Interviewer: The target is a DUF2007 domain-containing protein from an Armatimonadota bacterium: MDMRWYILGERERQRIGQFVAVAAAYDDMTATLVRDHLLQNGIDAAFPPVFTLYWSKPTRIWVHADDEAEALRLLEELRARWVSN

The starting antibody Fv, numbered sequentially along each chain, is: VH: DVQLQESGPSLVKPSQTLSLTCSVTGDSIKYESRSWIRKFPGNRLEYMGFVLFKRLKLYNPSLKSRISITRDTSKNQYYLDLNSVTTEDTATYYCANGPLEYWGQGTLVTVSA VL: DIVLTQSPATLSVTPGNSVSLSCRASQSVDDELHWYQQKSHESPRLLIKYVSQRASGIPSRFSGSGSGTDFTLSINSVETEDFGMYFCQQSDLFLATFGGGTKLEIK

Predicted complex (target, then binder):
Amino acid sequence: MDMRWYILGERERQRIGQFVAVAAAYDDMTATLVRDHLLQNGIDAAFPPVFTLYWSKPTRIWVHADDEAEALRLLEELRARWVSN
Amino acid sequence: DVQLQESGPSLVKPSQTLSLTCSVTGDSIKYESRSWIRKFPGNRLEYMGFVLFKRLKLYNPSLKSRISITRDTSKNQYYLDLNSVTTEDTATYYCANGPLEYWGQGTLVTVSA
Amino acid sequence: DIVLTQSPATLSVTPGNSVSLSCRASQSVDDELHWYQQKSHESPRLLIKYVSQRASGIPSRFSGSGSGTDFTLSINSVETEDFGMYFCQQSDLFLATFGGGTKLEIK
């Protein structure tokens, strides 16, 4: 499977203000799909605006810290569906 | 055709709250971060902060206790409130989209007694 | 905190000549470096995104280069409409920062 995103491990979940990074994606389309999965399930999610390919640095997807646990659960669910396809 | 337009008073007295509106046409503010930037006399630009959702906001630490950025998606507008202004807050204020690609025309706000 | 240092502060050039403007970051910003032009009485205009990619409608005389901490905006054969302020900007995180600017003026 050609996965272009991943769930951030505990040590990788950077915090800025009340934001926590929960996932990373290697391109804009994939970041949008991951963010939209969270949005569709009621979790406000954002990533910094990007215009180009990111072959050396993935884009992080951020949620409010209060939503961290549920976001991670939803991301695990998405990952399971992505791998089985 | 994305357009952003700042509106609000051009003169504010010290200690008052500076309040500005950014009206956006040609694009929805619902799912994109929306920013405020200001330019001081002498051409220094300062990023003030952004709003996306109710809880996803981030402000320049130098302004954190005085700044509030809010939005009304039904009007496709977002707002800047800067409390307790001084003459040091005299600047041209701009609204811009998340990537800072589309900017409003800018509005000069003078803080003077 | 990332500091962007632009040099020179002022650059005088005769139209038709080429120039290079420098932006140096206090730490690596990878490729998250963008360039803006601001003419008198106008809003900032995005010129170059991600170091080297011209924004829509930007003439080919503008180009960008660099990586990490050292970045350059080049203007080949400066035209009279190019005079004004030039800013670099990084956006590695949500809070953008700007350089202090370079004023490009007629010699």

Designer: All structures and binding outcomes here are predictions, with no measured affinities behind them.

Interviewer: What happens with heavy-chain S33I and G98A plus light-chain Y50P?

Designer: Heavy-chain Ser33 and Gly98 graze target Pro49, while light-chain Tyr50 rests on target Phe51. Predicted affinity is about unchanged, so the start remains the reference. The new alanine packs on target Pro49 and the proline keeps Phe51, but heavy-chain Tyr31 loses target Leu39. Gains and losses may cancel.

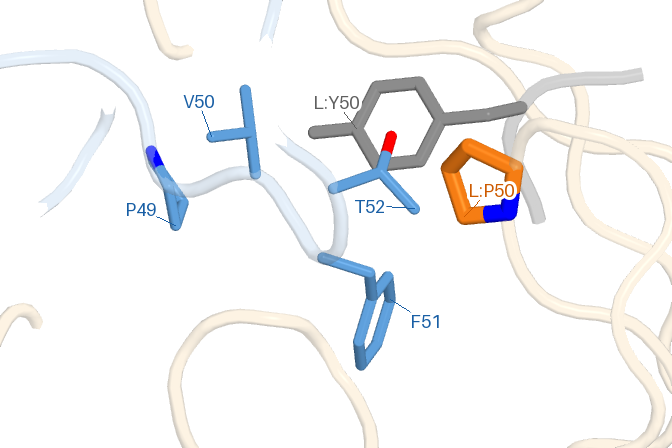
Light-chain Y50P beside target Pro49 through Thr52, with the old side chain gray, the new one orange and the target blue. Only one of the repeated predictions is pictured each time, with dashes for its possible hydrogen bonds; some don't hold up in repeat predictions, and the text doesn't count them.

Interviewer: And heavy-chain P99R?

Designer: The proline lies against target Pro49 and Phe51. The design ranks about level, and the reference stays. Arginine keeps only Phe51, perhaps through its hydrocarbon stem, so the proline ring seems dispensable.

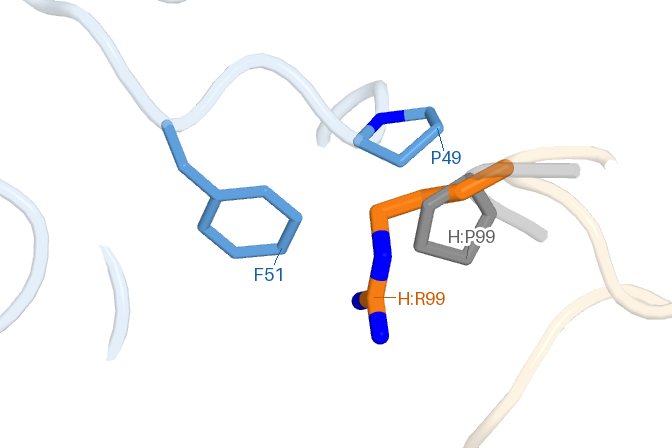
Heavy-chain P99R with target Pro49 and Phe51.

Interviewer: What about heavy-chain S33A with P99T?

Designer: Again, the serine brushes target Pro49, and the proline covers Pro49 and Phe51. This design is predicted to bind better and becomes the reference. Threonine holds target Phe51, and alanine grazes Val50. The pose shifts: light-chain Ser91 replaces Tyr50 against target Phe51, heavy-chain Leu58 reaches target Phe19, and heavy-chain Leu56 trades target His64 for Ala46. The new seating may explain the gain, though neither swap can take sole credit.

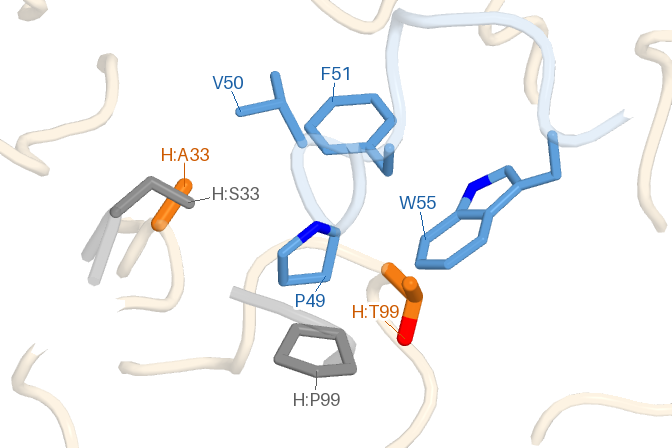
Heavy-chain P99T and S33A with target Pro49, Val50, Phe51 and Trp55.

Interviewer: How do heavy-chain T99R and E101G fare?

Designer: Thr99 sits on target Phe51, and Glu101 now has no steady partner. The modelled interaction gets weaker, so both swaps are dropped. In a shifted pose, arginine leaves target Phe51 and hydrogen-bonds to Thr52 and, backbone to backbone, Pro49. Glycine makes no lasting contact. The new bonds may not repay the lost packing, or glycine may loosen the loop.

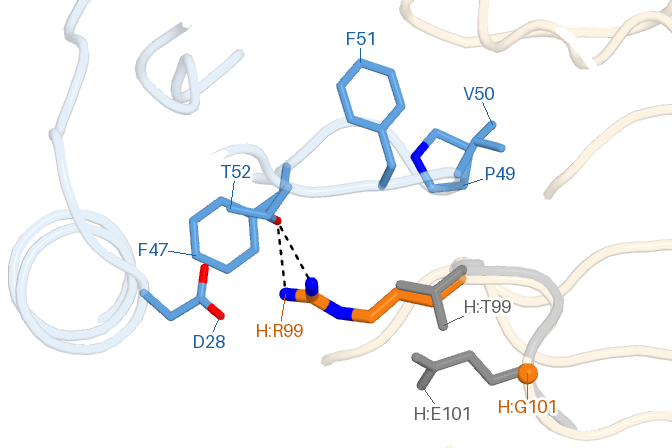
Heavy-chain T99R and E101G near target Pro49 through Thr52, with the old binder laid onto the new pose.

Interviewer: What does heavy-chain K57T do?

Designer: That lysine only skims target Phe19. Predicted affinity falls, and the reference stands. Threonine hydrogen-bonds to target Gln18, while heavy-chain Leu56 exchanges target Ala46 for His64. The contacts don't clearly explain the decline, though a hydrogen bond can earn little when it merely replaces one to water.

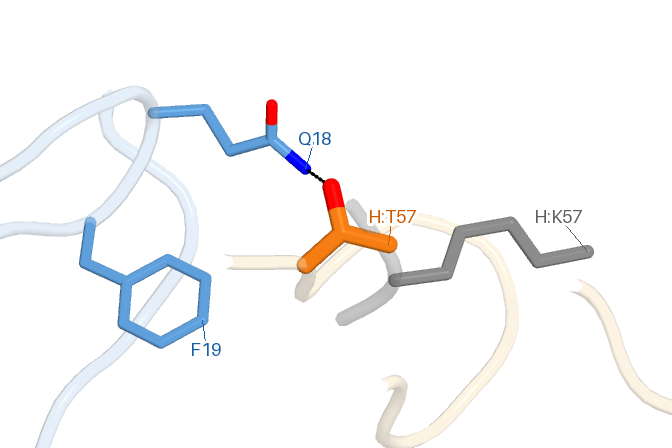
Heavy-chain K57T with target Gln18 and Phe19.

Interviewer: And heavy-chain L52V?

Designer: In the reference, Leu52 makes only glancing contact with target Ala46. Predicted affinity rises sharply, giving a new reference. Valine packs against that alanine and the pose shifts. Heavy-chain Phe50 and light-chain Phe94 reach target Pro49, and heavy-chain Leu56 regains target His64 while releasing Ala45 and Ala46. The shorter side chain probably lets the surrounding hydrophobic residues settle more snugly.

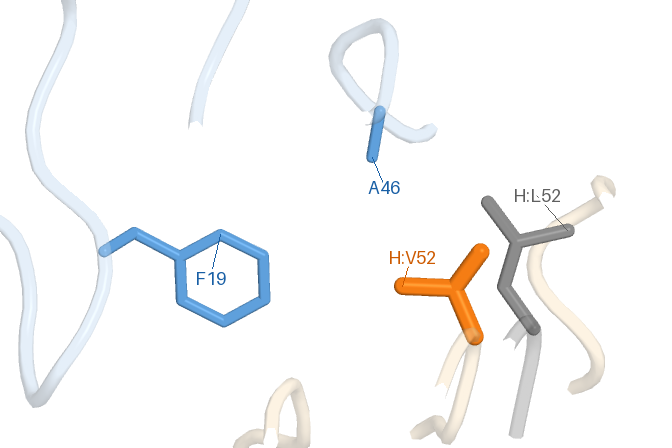
Heavy-chain L52V with target Phe19 and Ala46.

Interviewer: What comes of heavy-chain K57F and L58F with light-chain L93N?

Designer: Heavy-chain Lys57 and Leu58 both brush target Phe19, the leucine also skimming Ile16 and Gly17. Light-chain Leu93 packs on target Ile16. The design ranks better, and all three swaps carry forward. Asparagine keeps target Ile16 and adds a hydrogen bond to Gln14, whereas neither phenylalanine makes firm contact. That points toward the asparagine, although this design alone cannot separate them.

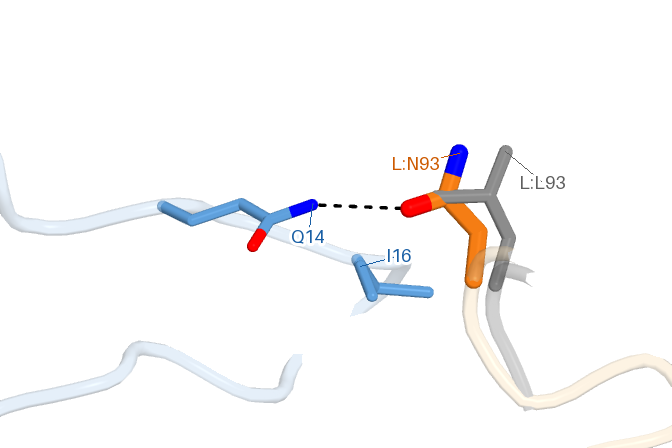
Light-chain L93N with target Gln14 and Ile16.

Interviewer: How about heavy-chain F50L, F57L and F58W?

Designer: Phe50 packs against target Phe19 and Pro49. Of the others, Phe57 grazes target Phe19, and Phe58 has no steady partner. This design is predicted to bind far worse and is set aside. Heavy-chain Leu50 loses both contacts, and the other new residues only skim the target. The pose shifts, breaking the bond from light-chain Asn93 to target Gln14 and the salt bridge from heavy-chain Glu32 to target Arg35. I suspect the missing ring at heavy-chain position 50, but that swap isn't isolated.

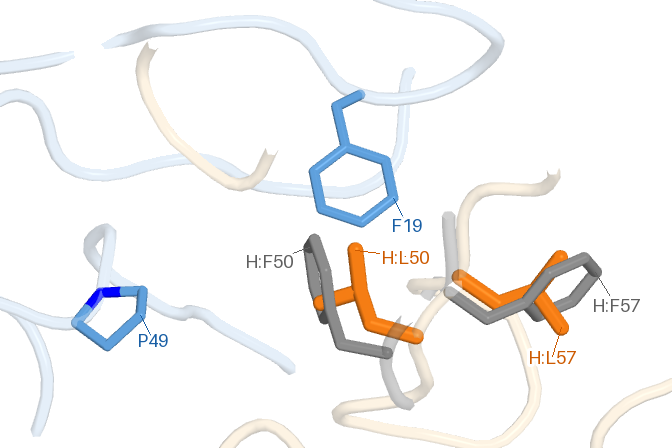
Heavy-chain F50L and F57L with target Phe19 and Pro49.

Interviewer: What happens with heavy-chain L56I?

Designer: Leu56 nestles among target Phe19, Asp44, Val63 and His64. The modelled interaction gets much weaker, so leucine stays. Isoleucine trades target His64 for Ala46. Elsewhere, heavy-chain Phe50 loses target Phe19, heavy-chain Thr99 loses target Phe51, and the bond to target Gln14 breaks. New salt bridges to target Asp66 and Lys57 don't compensate. Isoleucine branches nearer the backbone than leucine, which probably upsets the fit well beyond this spot.

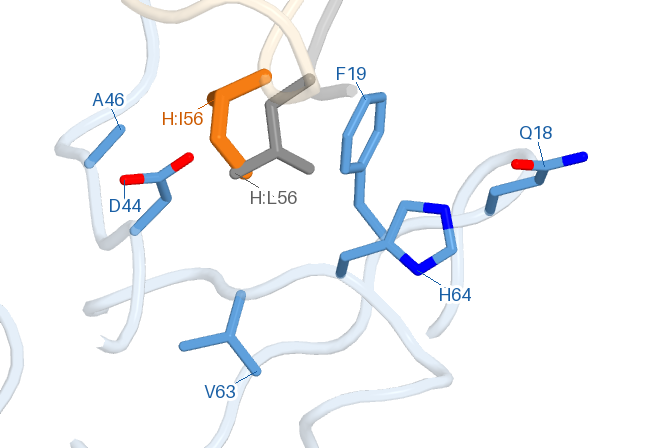
Heavy-chain L56I among target Phe19, Asp44, Ala46, Val63 and His64.

Interviewer: And heavy-chain F53Y and L56D with light-chain Q53L?

Designer: Heavy-chain Phe53 lies on target Leu39, Asp44 and Ala45, Leu56 fills the site just described, and light-chain Gln53 has no stable contact. The design ranks far worse, leaving the reference in place. Its pose is too uncertain to read contacts from. Putting aspartate into a largely hydrophobic site beside the target's acidic Asp44 is a plausible cause, but the other swaps may contribute.

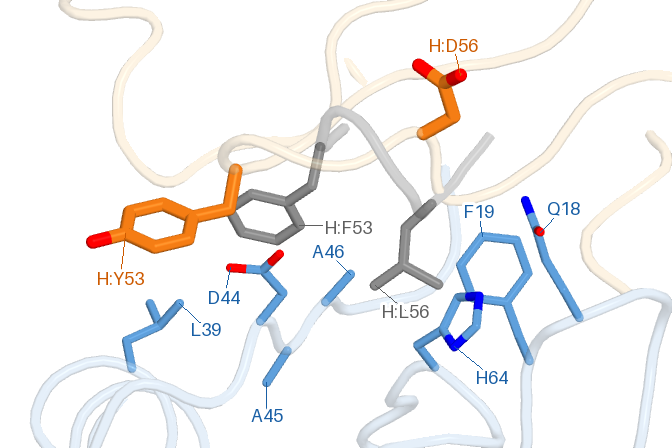
Heavy-chain L56D and F53Y near target Phe19, Leu39, Asp44 and His64.

Interviewer: What about heavy-chain F58Y with light-chain F94M?

Designer: Heavy-chain Phe58 has no firm partner, while light-chain Phe94 spans target Ile16, Phe19, Pro48, Pro49 and Trp62. Predicted affinity falls, and neither swap is kept. Tyrosine gains target Ile16 and Gly17, but methionine loses both prolines, and heavy-chain Leu56 leaves target Val63. Proline packs well against aromatic faces, so a flexible methionine may be a poor substitute for the ring.

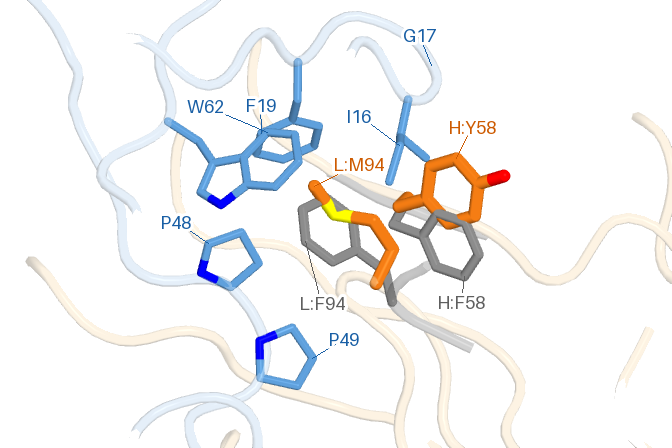
Light-chain F94M and heavy-chain F58Y with target Ile16, Gly17, Phe19, Pro48, Pro49 and Trp62.

Interviewer: How does light-chain H34F do?

Designer: The histidine rests against target Phe51. The modelled interaction holds about steady, and so does the reference. Phenylalanine contacts target Val50 instead, apparently an even exchange of nonpolar partners.

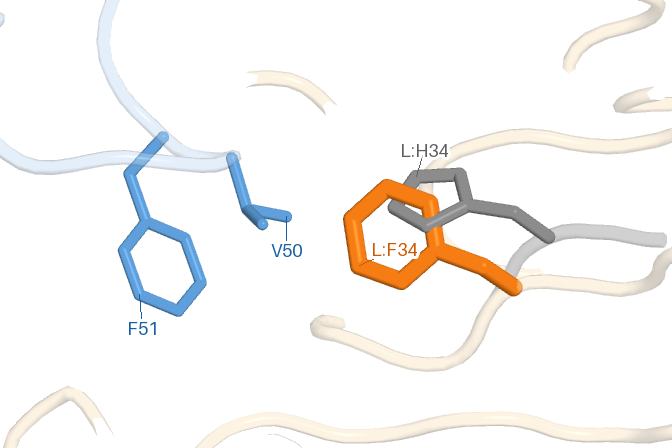
Light-chain H34F with target Val50 and Phe51.

Interviewer: And heavy-chain L56I together with light-chain E32R and H34L?

Designer: Heavy-chain Leu56 sits among target Phe19, Asp44, Val63 and His64. Light-chain Glu32 forms a salt bridge with target Lys57, and light-chain His34 touches target Phe51. The combination is predicted to bind far worse and is discarded. Arginine reaches target Tyr54, the new leucine has no steady contact, and isoleucine loses target Val63 and His64. Heavy-chain Phe50 and Thr99 again lose target Phe19 and Phe51. Since L56I does similar damage alone, this says little about the light-chain swaps.

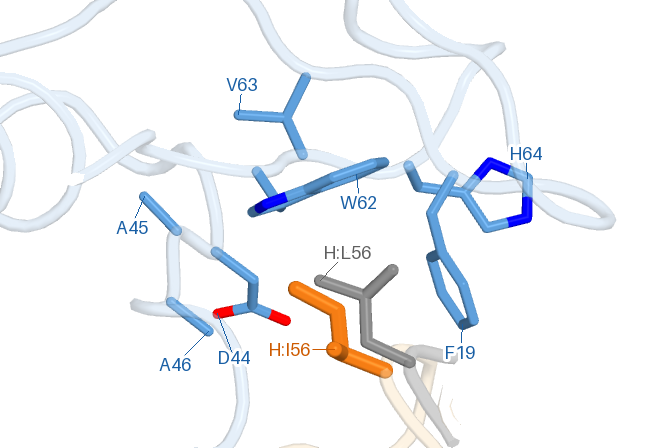
Heavy-chain L56I near target Phe19, Asp44, Ala45, Ala46, Val63 and His64.

Interviewer: What does heavy-chain F57P change?

Designer: Phe57 only brushes target Phe19. The design ranks about the same, so the reference is kept. Proline brushes the same residue, while heavy-chain Phe53 gains target Ala46 and heavy-chain Leu56 loses target Asp44 and Val63. The aromatic ring at heavy-chain position 57 seems to contribute little.

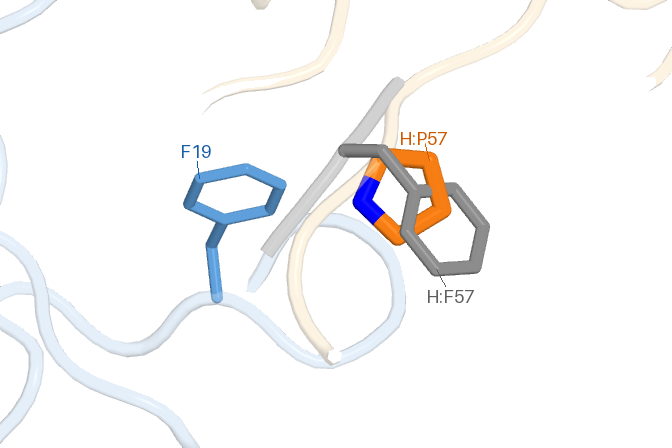
Heavy-chain F57P beside target Phe19.

Interviewer: What about light-chain E32R by itself?

Designer: Glu32 pairs with target Lys57. Predicted affinity rises, making this the reference. Arginine gives up that salt bridge but lies along target Thr52, Leu53 and Tyr54, hydrogen-bonding to Tyr54 and the Thr52 backbone. Heavy-chain Tyr47 and Leu100 take over target Phe51 from Thr99. A long side chain that both packs and donates hydrogen bonds seems to suit this loop, even though the salt bridge to target Arg35 also goes.

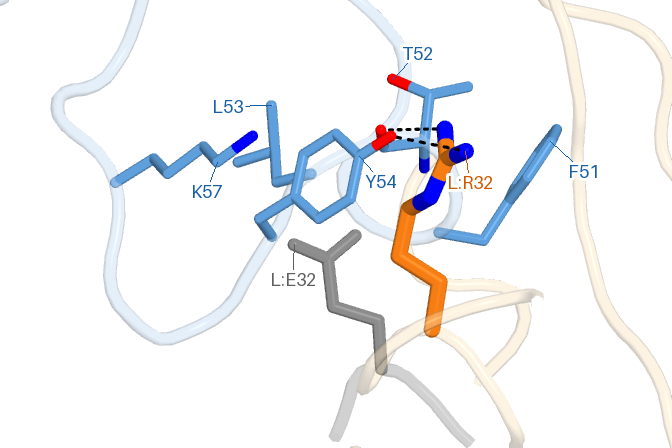
Light-chain E32R with target Phe51 through Tyr54 and Lys57.

Interviewer: And light-chain N93L?

Designer: Asn93 hydrogen-bonds to target Gln14 and packs on Ile16. The modelled interaction gets weaker, so asparagine stays. Leucine keeps target Ile16 but cannot bond to Gln14, and new backbone bonds to target Pro49 and Phe51 elsewhere don't make up the difference. This reversal supports a role for asparagine in the earlier three-swap gain.

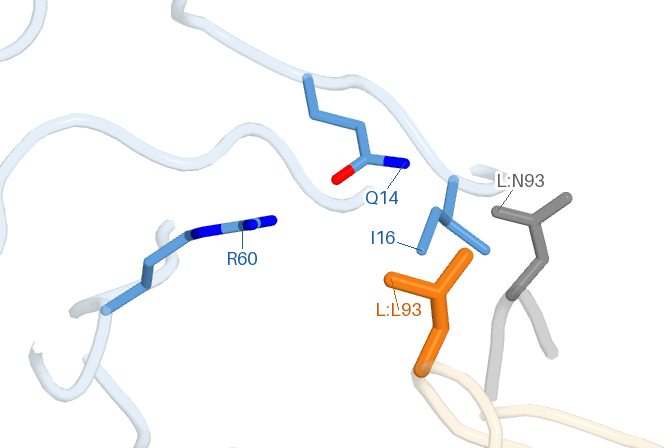
Light-chain N93L with target Gln14, Ile16 and Arg60.

Interviewer: Which design comes out best overall?

Designer: It carries heavy-chain S33A, L52V, K57F, L58F and P99T with light-chain E32R and L93N. It is predicted to bind far better than the start, with a confidently modelled interface.

Its sequence is: VH: DVQLQESGPSLVKPSQTLSLTCSVTGDSIKYEARSWIRKFPGNRLEYMGFVVFKRLFFYNPSLKSRISITRDTSKNQYYLDLNSVTTEDTATYYCANGTLEYWGQGTLVTVSA VL: DIVLTQSPATLSVTPGNSVSLSCRASQSVDDRLHWYQQKSHESPRLLIKYVSQRASGIPSRFSGSGSGTDFTLSINSVETEDFGMYFCQQSDNFLATFGGGTKLEIK

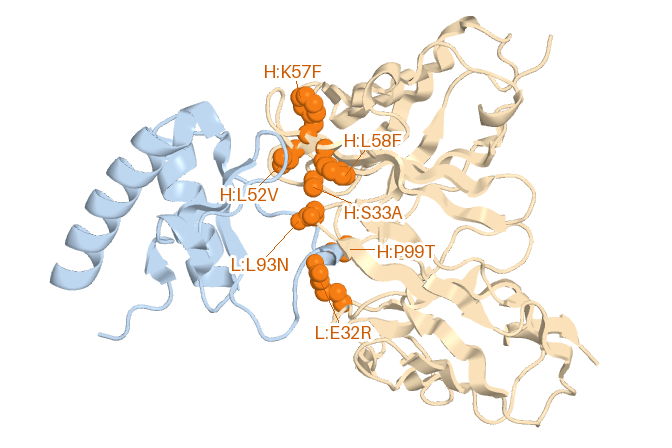
The final complex, with the target pale blue, the binder pale orange and side chains differing from the start as orange spheres.

Interviewer: So what does this target want from a binder?

Designer: The predictions favor closely fitted hydrophobic side chains around target Phe19: compact valine at heavy-chain 52, leucine at heavy-chain 56 and, less certainly, phenylalanines at heavy-chain 50 and light-chain 94, which also meet the target's prolines. In the final model, heavy-chain Phe53 covers target Leu39 through a nonpolar contact, heavy-chain Arg55 pairs with target Asp67, and heavy-chain Tyr47 and Leu100 pack on target Phe51.

Around that core, they favor side chains that both pack and hydrogen-bond: arginine at light-chain 32 for the target's Thr52 to Tyr54 stretch, and asparagine at light-chain 93 for target Gln14. They argue against isoleucine and probably aspartate at heavy-chain 56, threonine at heavy-chain 57, and giving up core packing for extra salt bridges.